# A nanobody against a Streptomyces nuclear transport factor 2 family protein

The target, a nuclear transport factor 2 family protein from Streptomyces: MTLDFSSVIDLPPMTVPLDEYVQVLGQAFAPFSATHHTITGHVIEIDGDRATLHAHVRAEHWVPTERAGGGPDRWLVIGFYDNEAIRTPQGWRLSSVKLTATHQENAHLPGPAPVT

The starting nanobody, numbered sequentially along its chain: EVQLVESGGGLVEAGGSLRLSCVASGLVFGYWSMAWFRQVPGQEREFVSHIRAYDGATYYADSVKGRFTISRDNAKNAMYLQMNELKPDDTAVYYCAASFGGKYGIGRPSSYGFWGQGTQVTVSS

Structure prediction before any mutation:
Amino acid sequence: MTLDFSSVIDLPPMTVPLDEYVQVLGQAFAPFSATHHTITGHVIEIDGDRATLHAHVRAEHWVPTERAGGGPDRWLVIGFYDNEAIRTPQGWRLSSVKLTATHQENAHLPGPAPVT
Amino acid sequence: EVQLVESGGGLVEAGGSLRLSCVASGLVFGYWSMAWFRQVPGQEREFVSHIRAYDGATYYADSVKGRFTISRDNAKNAMYLQMNELKPDDTAVYYCAASFGGKYGIGRPSSYGFWGQGTQVTVSS
């Protein structure tokens, strides 16, 4: 499964097993006190055993008050997903997930960036 | 359950050295950028050093550049801080912290989602 969150996370695109992906996502979200992700405007195209999905996302993440230290406590991501799926004997499975952020607020909350 | 456990703190004379360790459990460690912070009672936490996840790039506060070296060993789920030429002003509780590699906020405590309990470093004159 290929993951590309490089528009919001300082990690390159990577291919990982599904069980590792689920574990890493659980750990990435664990420090937030609340999350709310709205996904809308789905466009799905199916070509045989392959499918693409395009959707818009508004993702909100709050950190605990203590972590915010009197500053902003909500990380907002606005953008879209471009995902791929393949048909298997067990049904459809995601093969690729790409998030493109077009706008963010408080982007320091998920973590640091390189100093340039 | 994610846990970060620091060790290697202690009492040392000025000009001496210490090596701090932070062992992580419950994380897929290679995905997490790691940092050291320090805190003197009554003051805000101060950034010391950061090591990025994917390429191991290192960052240091100006007050420690040339004296401290951060490193990581992903096979051991561990991060280290080699502290040389220690000064009384380095006396603090040192904390290990982890961040999921966002693009902004090196040195901001709010950018780190997991924290250790801290280890005391005391530098006598």
């Amino acid at each position: 499964m290929t993951l590309d969150f490089s528009s919001v996370i300082d990690l390159p695109p990577m291919t990982v097993p599904l069980d590792e992906y689920v574990q890493v996502l659980g750990q990435a979200f664990a420090p937030f006190s609340a999350t709310h992700h709205t996904i809308t405007g789905h466009v799905i195209e199916i070509d045989g055993d392959r499918a693409t999905l395009h959707a818009h996302v508004r993702a909100e993440h709050w950190v605990p008050t203590e972590r915010a230290g009197g500053g902003p406590d909500r990380w907002l991501v606005i953008g879209f997903y471009d995902n791929e799926a393949i048909r298997t004997p067990q049904g459809w499975r995601l093969s690729s997930v790409k998030l493109t952020a077009t706008h963010q607020e408080n982007a320091h909350l998920p973590g640091p960036a390189p100093v340039t | 359950e994610v846990q970060l456990v620091e060790s290697g703190g202690g009492l040392v004379e000025a000009g001496g050295s210490l090596r701090l360790s932070c062992v992580a459990s419950g994380l897929v460690f290679g995905y997490w950028s790691m940092a050291w912070f320090r805190q003197v009672p009554g003051q805000e936490r101060e950034f010391v050093s950061h090591i990025r996840a994917y390429d191991g790039a290192t960052y240091y506060a100006d007050s420690v550049k040339g004296r401290f070296t951060i490193s990581r060993d992903n096979a051991k789920n561990a991060m280290y801080l080699q502290m040389n030429e220690l000064k009384p002003d380095d006396t603090a509780v040192y904390y290990c912290a982890a961040s999921f590699g966002g693009k902004y906020g090196i040195g901001r405590p709010s950018s780190y989602g997991f924290w250790g309990q801290g280890t005391q470093v005391t530098v006598s004159s």

All structures here are computer models, and every effect on binding is predicted from them rather than measured.

## The loops around the target's Asp10

The first design, p.Leu27Glu/p.Arg52Tyr/p.Gly102Ala, ranks worse than the starting nanobody. Originally, the binder's Leu27 in CDR1 rests against the target's Gln27, Arg52 in CDR2 forms a salt bridge with the target's Asp10, and Gly102 in CDR3 skims the target's loops. The variant cannot be placed reliably. Losing the charge pair may matter, but no substitution is tested alone.

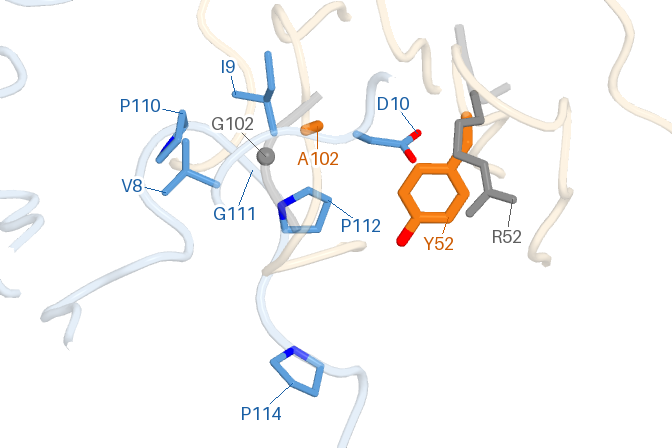
Binder substitutions p.Gly102Ala and p.Arg52Tyr near target Val8 to Asp10 and Pro110 to Pro112, with old side chains gray, new ones orange and target residues blue. Here and below, any dashes link polar atoms that lie close in one sampled model; the text follows the consensus of the predictions, so the two can differ.

With p.Ala53Ser/p.Lys103Arg, the predicted effect is positive, and this becomes the working design. Position 53 in CDR2 only grazes the target's Leu11, before and after. In CDR3, Arg103 keeps lysine's hydrogen bond to the target's Ser6 backbone, adds one to the Ser7 backbone and pairs its own main chain with Ala113, while giving up packing against Ile9 and Asp10. Arginine's branched tip suits exposed backbone carbonyls, which may explain the gain.

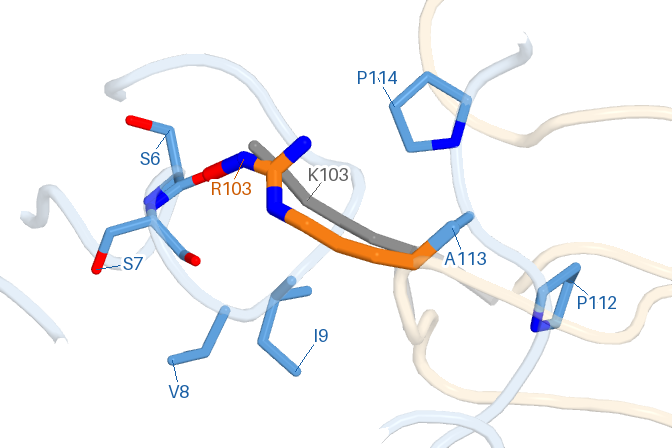
Binder p.Lys103Arg with target Ser6 to Ile9 and Pro112 to Pro114.

## CDR1 and CDR2 along the helix and neighboring loop

Next, p.Val28Leu/p.Tyr54Arg ranks about level with the working design and is not kept. The binder's Leu28 retains valine's contacts with Gln23, Val24 and Gln27 on the target helix, but not Glu20. Arg54 turns tyrosine's hydrogen bond to the target's Asp10 into a salt bridge and loses touch with Leu11. Gains and losses appear to cancel.

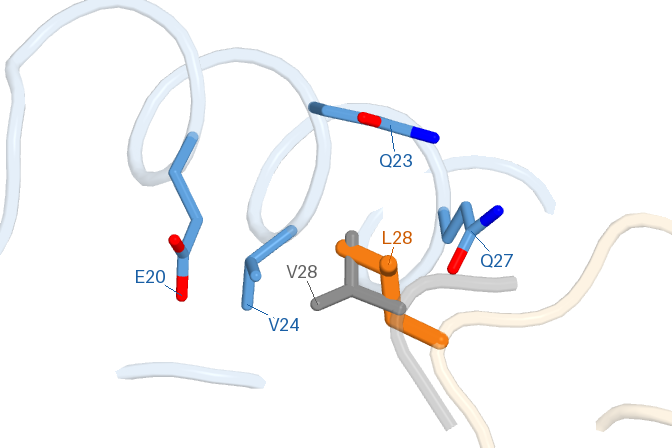
Binder p.Val28Leu beside target Glu20, Gln23, Val24 and Gln27.

The p.Trp32His/p.His50Ile/p.Tyr54Trp design is expected to be a weaker binder. It replaces the rings that meet the target's Gln27 and Ala28 (binder Trp32), Pro112 (His50), and Asp10 to Pro12 (Tyr54). With no dependable model of the new complex, the cause stays open.

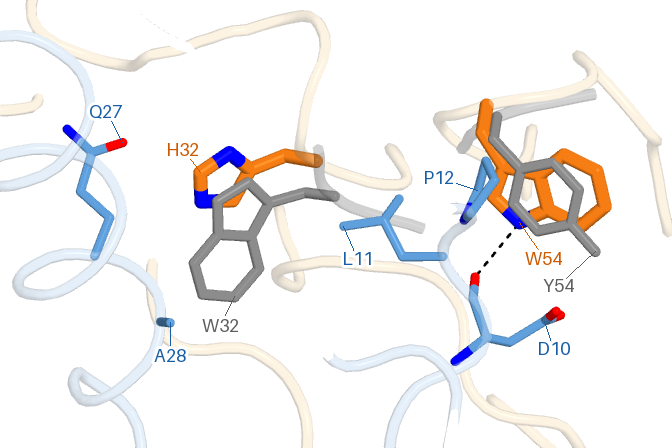
Binder p.Tyr54Trp and p.Trp32His with target Asp10 to Pro12, Gln27 and Ala28.

## CDR3 and the two ends of the target chain

For p.Tyr54Arg/p.Arg103Thr/p.Ser111Tyr, the predicted effect is strongly negative, and no binding mode emerges clearly. The binder's Arg54 was tolerated earlier, which points toward the CDR3 substitutions. Threonine lacks the reach of Arg103 toward the target's Ser6 and Ser7, while tyrosine may be too bulky where Ser111 hydrogen-bonds to the backbone of the target's His108 and Gly111.

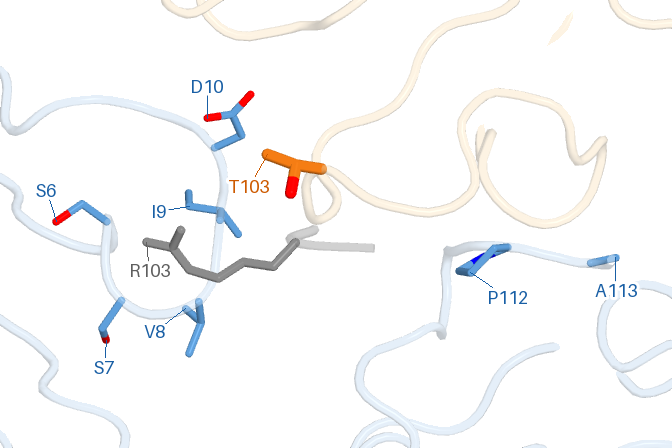
Binder p.Arg103Thr with target Ser6 to Asp10, Pro112 and Ala113.

Further along CDR3, p.Arg108Ser/p.Tyr112Phe/p.Phe114Glu ranks far worse. In the working design, the binder's Arg108 hydrogen-bonds to the target's His108, Tyr112 brushes Arg67 and Pro112, and Phe114 lies against Pro31. The variant's placement is uncertain, but trading a ring for a charge beside nonpolar proline is plausibly costly.

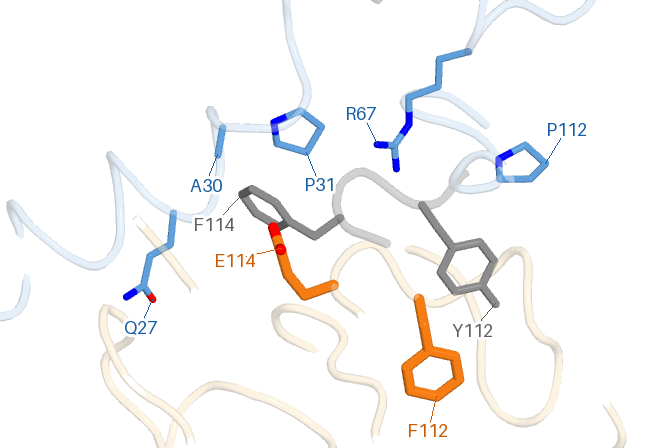
Binder p.Phe114Glu and p.Tyr112Phe near target Ala30, Pro31, Arg67 and Pro112.

## The aromatic patch over the target's Val24 and Ala28

A much weaker binder is expected from p.Tyr31Leu/p.Trp32Ser/p.Phe100Val. The binder's Tyr31 covers the target's Met14, Val16 and Val24 and hydrogen-bonds to Glu20, Trp32 meets Gln27 and Ala28, and Phe100 spans Ile9, Leu11, Val24 and Ala28. Smaller side chains probably cannot cover this largely hydrophobic surface, although the resulting model is too uncertain to show it.

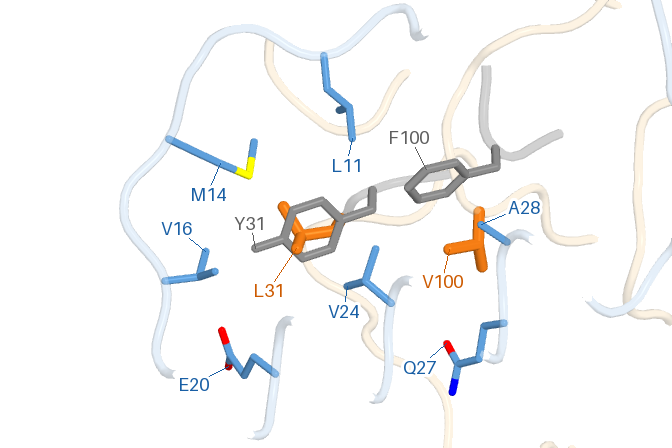
Binder p.Tyr31Leu and p.Phe100Val with target Leu11, Met14, Val16, Glu20, Val24 and Ala28.

The combination p.Val28Leu/p.Trp32Phe/p.Ser111Gln ranks better and becomes the working design. The binder's Leu28 keeps valine's helix contacts, and Phe32 holds the target's Gln27 but releases Ala28. Gln111 exchanges serine's hydrogen bonds for contact with the target's Pro110. The nanobody settles differently, bringing its Phe114 onto the target's Ala30 and its His50 away from Pro112. With several contacts lost, the benefit may lie in the overall fit.

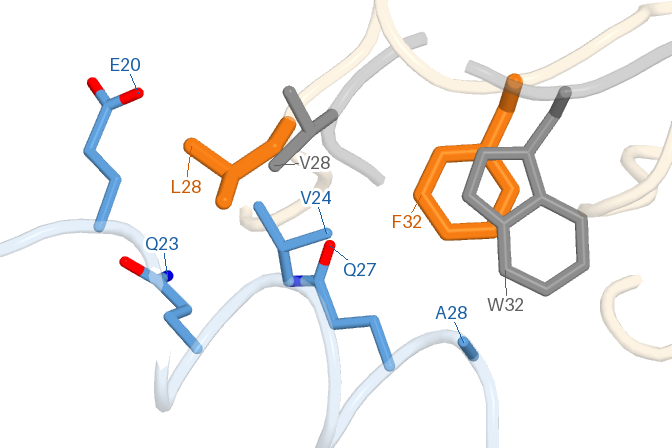
Binder p.Val28Leu and p.Trp32Phe along target Glu20, Gln23, Val24, Gln27 and Ala28.

## The middle and base of CDR3

With p.Arg103Ser/p.Gly105Asp, the predicted effect is neutral, so the working design stands. In its new orientation, neither the binder's Arg103 nor Gly105 touches the target consistently. Ser103 only skims the target's Asp10, and Asp105 finds no lasting partner. Arginine seems dispensable in this arrangement.

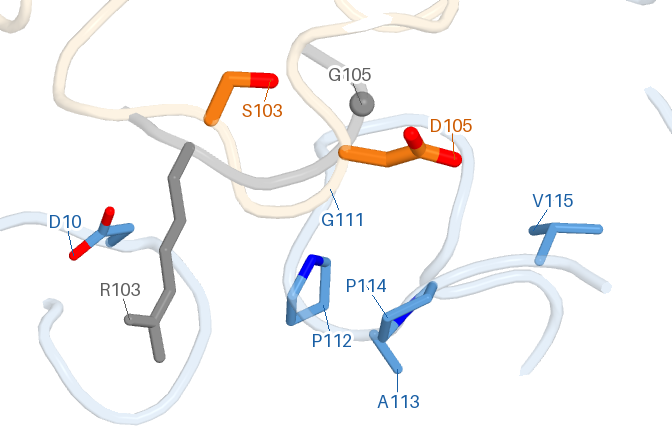
Binder p.Arg103Ser and p.Gly105Asp with target Asp10 and Gly111 to Val115.

Restoring two starting residues, p.Arg103Lys/p.Gln111Ser, ranks worse. The binder's Lys103 and Ser111 regain hydrogen bonds to the backbone of the target's Ser6 and His108, respectively. However, the nanobody moves, and its contacts from position 111 to Pro110 and from Phe114 to Ala30 disappear. Since position 103 just tolerated serine, losing Gln111 is the likelier cause, though it is not isolated.

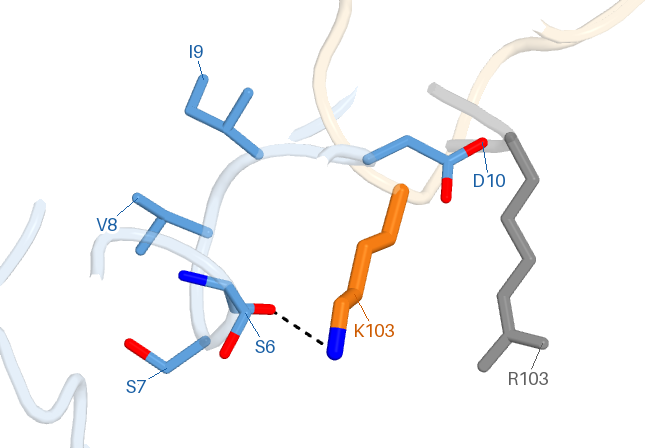
Binder p.Arg103Lys beside target Ser6 to Asp10, with the old binder laid onto the new pose.

## Backbone contacts and the target's Asp10 to Met14 stretch

The p.Leu28Pro/p.Gly101Val/p.Gly102Met design ranks far worse, with no trustworthy placement. The binder's Leu28 lies on the target helix and hydrogen-bonds through its backbone to Gln27; proline would stiffen that backbone and remove its amide hydrogen. Gly101 and Gly102 pass close to the target's Asp10, so enlarging both may also crowd the loop.

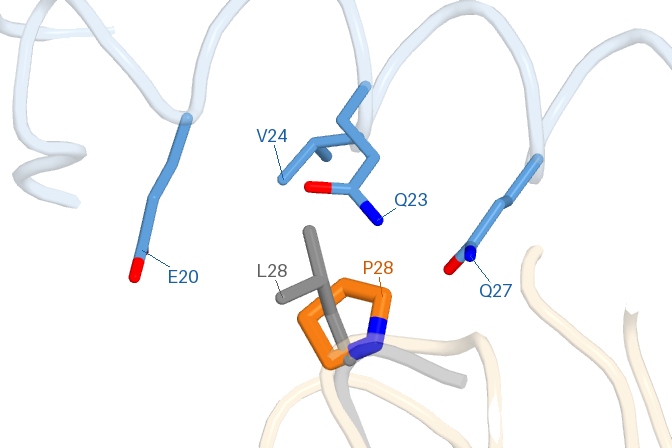
Binder p.Leu28Pro with target Glu20, Gln23, Val24 and Gln27, the variant laid onto the earlier design's pose.

For p.Arg52Ala/p.Gly102Lys/p.Ser110Met, the predicted effect is negative. The binder's Ala52 loses the salt bridge to the target's Asp10. As the nanobody repositions, Lys102 reaches the target's Trp75 and the backbone of Ala107 and Leu109, while Met110 keeps serine's backbone bond to Arg67 and adds packing there. These additions may not repay the loss of Arg52.

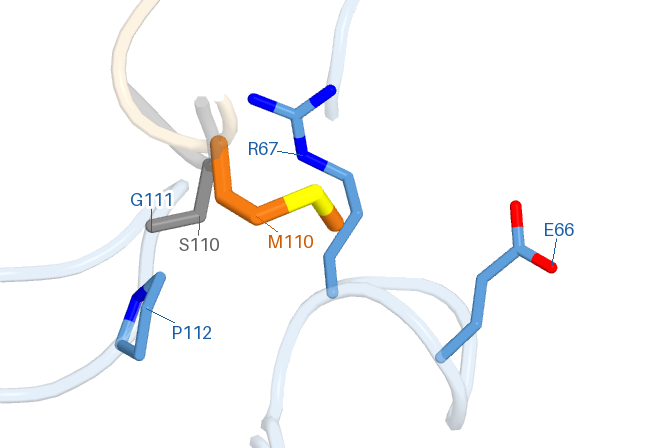
Binder p.Ser110Met with target Glu66, Arg67, Gly111 and Pro112.

A weaker binder is also expected from p.Ser53Tyr/p.Tyr54Trp. The binder's Tyr53 reaches the target's Leu11 and Met14, where serine hardly made contact, and Trp54 meets Leu11 and Pro12 just as tyrosine did. The contacts do not explain the decline.

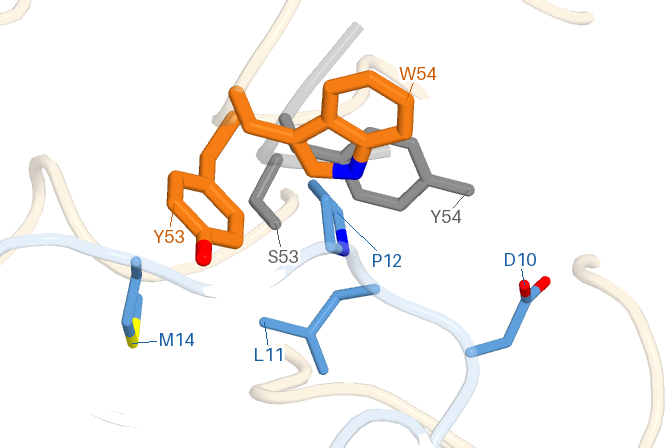
Binder p.Tyr54Trp and p.Ser53Tyr with target Asp10, Leu11, Pro12 and Met14.

The p.Tyr54Arg/p.Gly102Val/p.Tyr104Leu design ranks better and becomes the working design. The binder's Arg54 now lies along the target's Leu11 and Met14 and hydrogen-bonds to the backbone of Pro12 and Pro13. Val102 bonds through its main chain to the target's Asp10, which glycine only grazed, and Leu104 nestles against Ala107 and His108, where tyrosine had no stable contact. In the adjusted orientation, the binder's Arg103 and Gln111 gain bonds to the backbone of the target's Leu109 and Ala107, respectively. Arg54 brought no gain in earlier combinations, so any contribution probably depends on its surroundings.

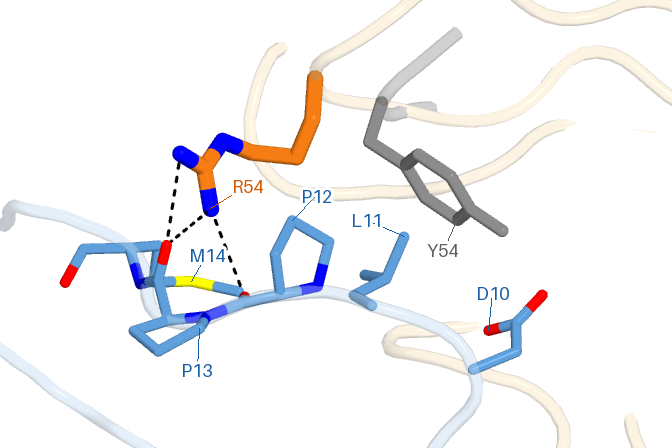
Binder p.Tyr54Arg beside target Asp10 to Met14.

## The target's Glu20, Ala107 and His108

With p.Gly30Arg/p.Leu104Lys/p.Ile106Pro, the predicted effect is strongly negative. The binder's Arg30 forms a salt bridge with the target's Glu20, where glycine had no partner, and Arg52 regains one with Asp10. But Lys104 loses leucine's hold on the target's Ala107 and His108, and Pro106 loses isoleucine's faint contact with Asp10. Hydrogen bonds from the binder's Val102, Arg103 and Gln111 also vanish, suggesting that a disturbed CDR3 outweighs the added charge pairs.

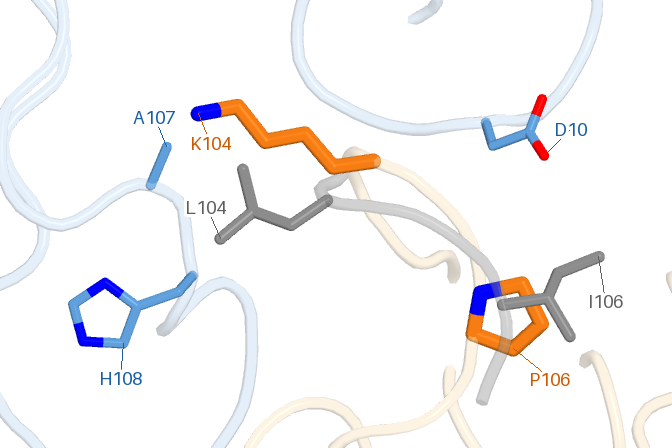
Binder p.Leu104Lys and p.Ile106Pro with target Asp10, Ala107 and His108.

## What the target wants from a binder

The best design carries p.Val28Leu/p.Trp32Phe/p.Ala53Ser/p.Tyr54Arg/p.Gly102Val/p.Lys103Arg/p.Tyr104Leu/p.Ser111Gln. It ranks far better than the start, and its predicted interface is moderately confident.

Its sequence: EVQLVESGGGLVEAGGSLRLSCVASGLLFGYFSMAWFRQVPGQEREFVSHIRSRDGATYYADSVKGRFTISRDNAKNAMYLQMNELKPDDTAVYYCAASFGVRLGIGRPSQYGFWGQGTQVTVSS

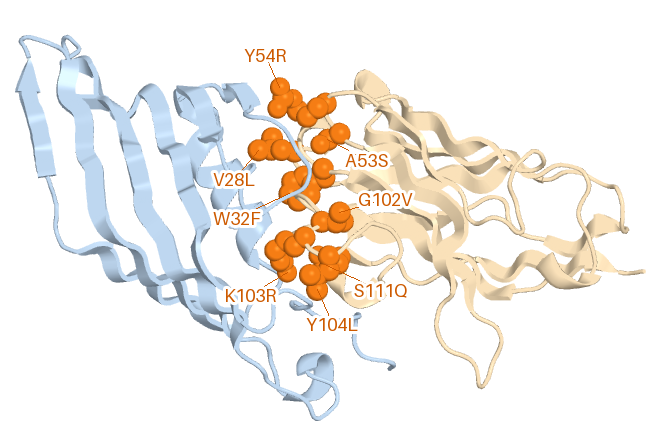
The final complex, with the target pale blue, the binder pale orange and side chains that differ from the start as orange spheres.

The predictions favor nonpolar cover for the target's helix and the hydrophobic residues beside it. That means leucine or valine at binder position 28 and aromatic rings at 31, 32, 100 and 114. Phe100 is central, meeting the target's Phe5, Ile9, Met14, Val24 and Ala28, while Tyr31 also offers a hydroxyl to Glu20.

Along the target's loops, they favor hydrogen bonds to exposed backbone: binder Arg54 to Pro12 and Pro13, Val102's main chain to Asp10, and Arg103, Ser110 and Gln111 to the stretch from Ala107 to Gly111. Nonpolar Leu104 fits beside these, and Arg52, finally resting on the target's Leu11, looks worth keeping.

The predictions discourage shrinking the aromatic patch wholesale, as well as combinations with proline at binder position 28 or 106, a charge at 104 or 114, or tryptophan at 54. Because substitutions come in groups, these warnings apply most firmly to the combinations tried. Extra salt bridges do not appear to make up for a poorly seated CDR3.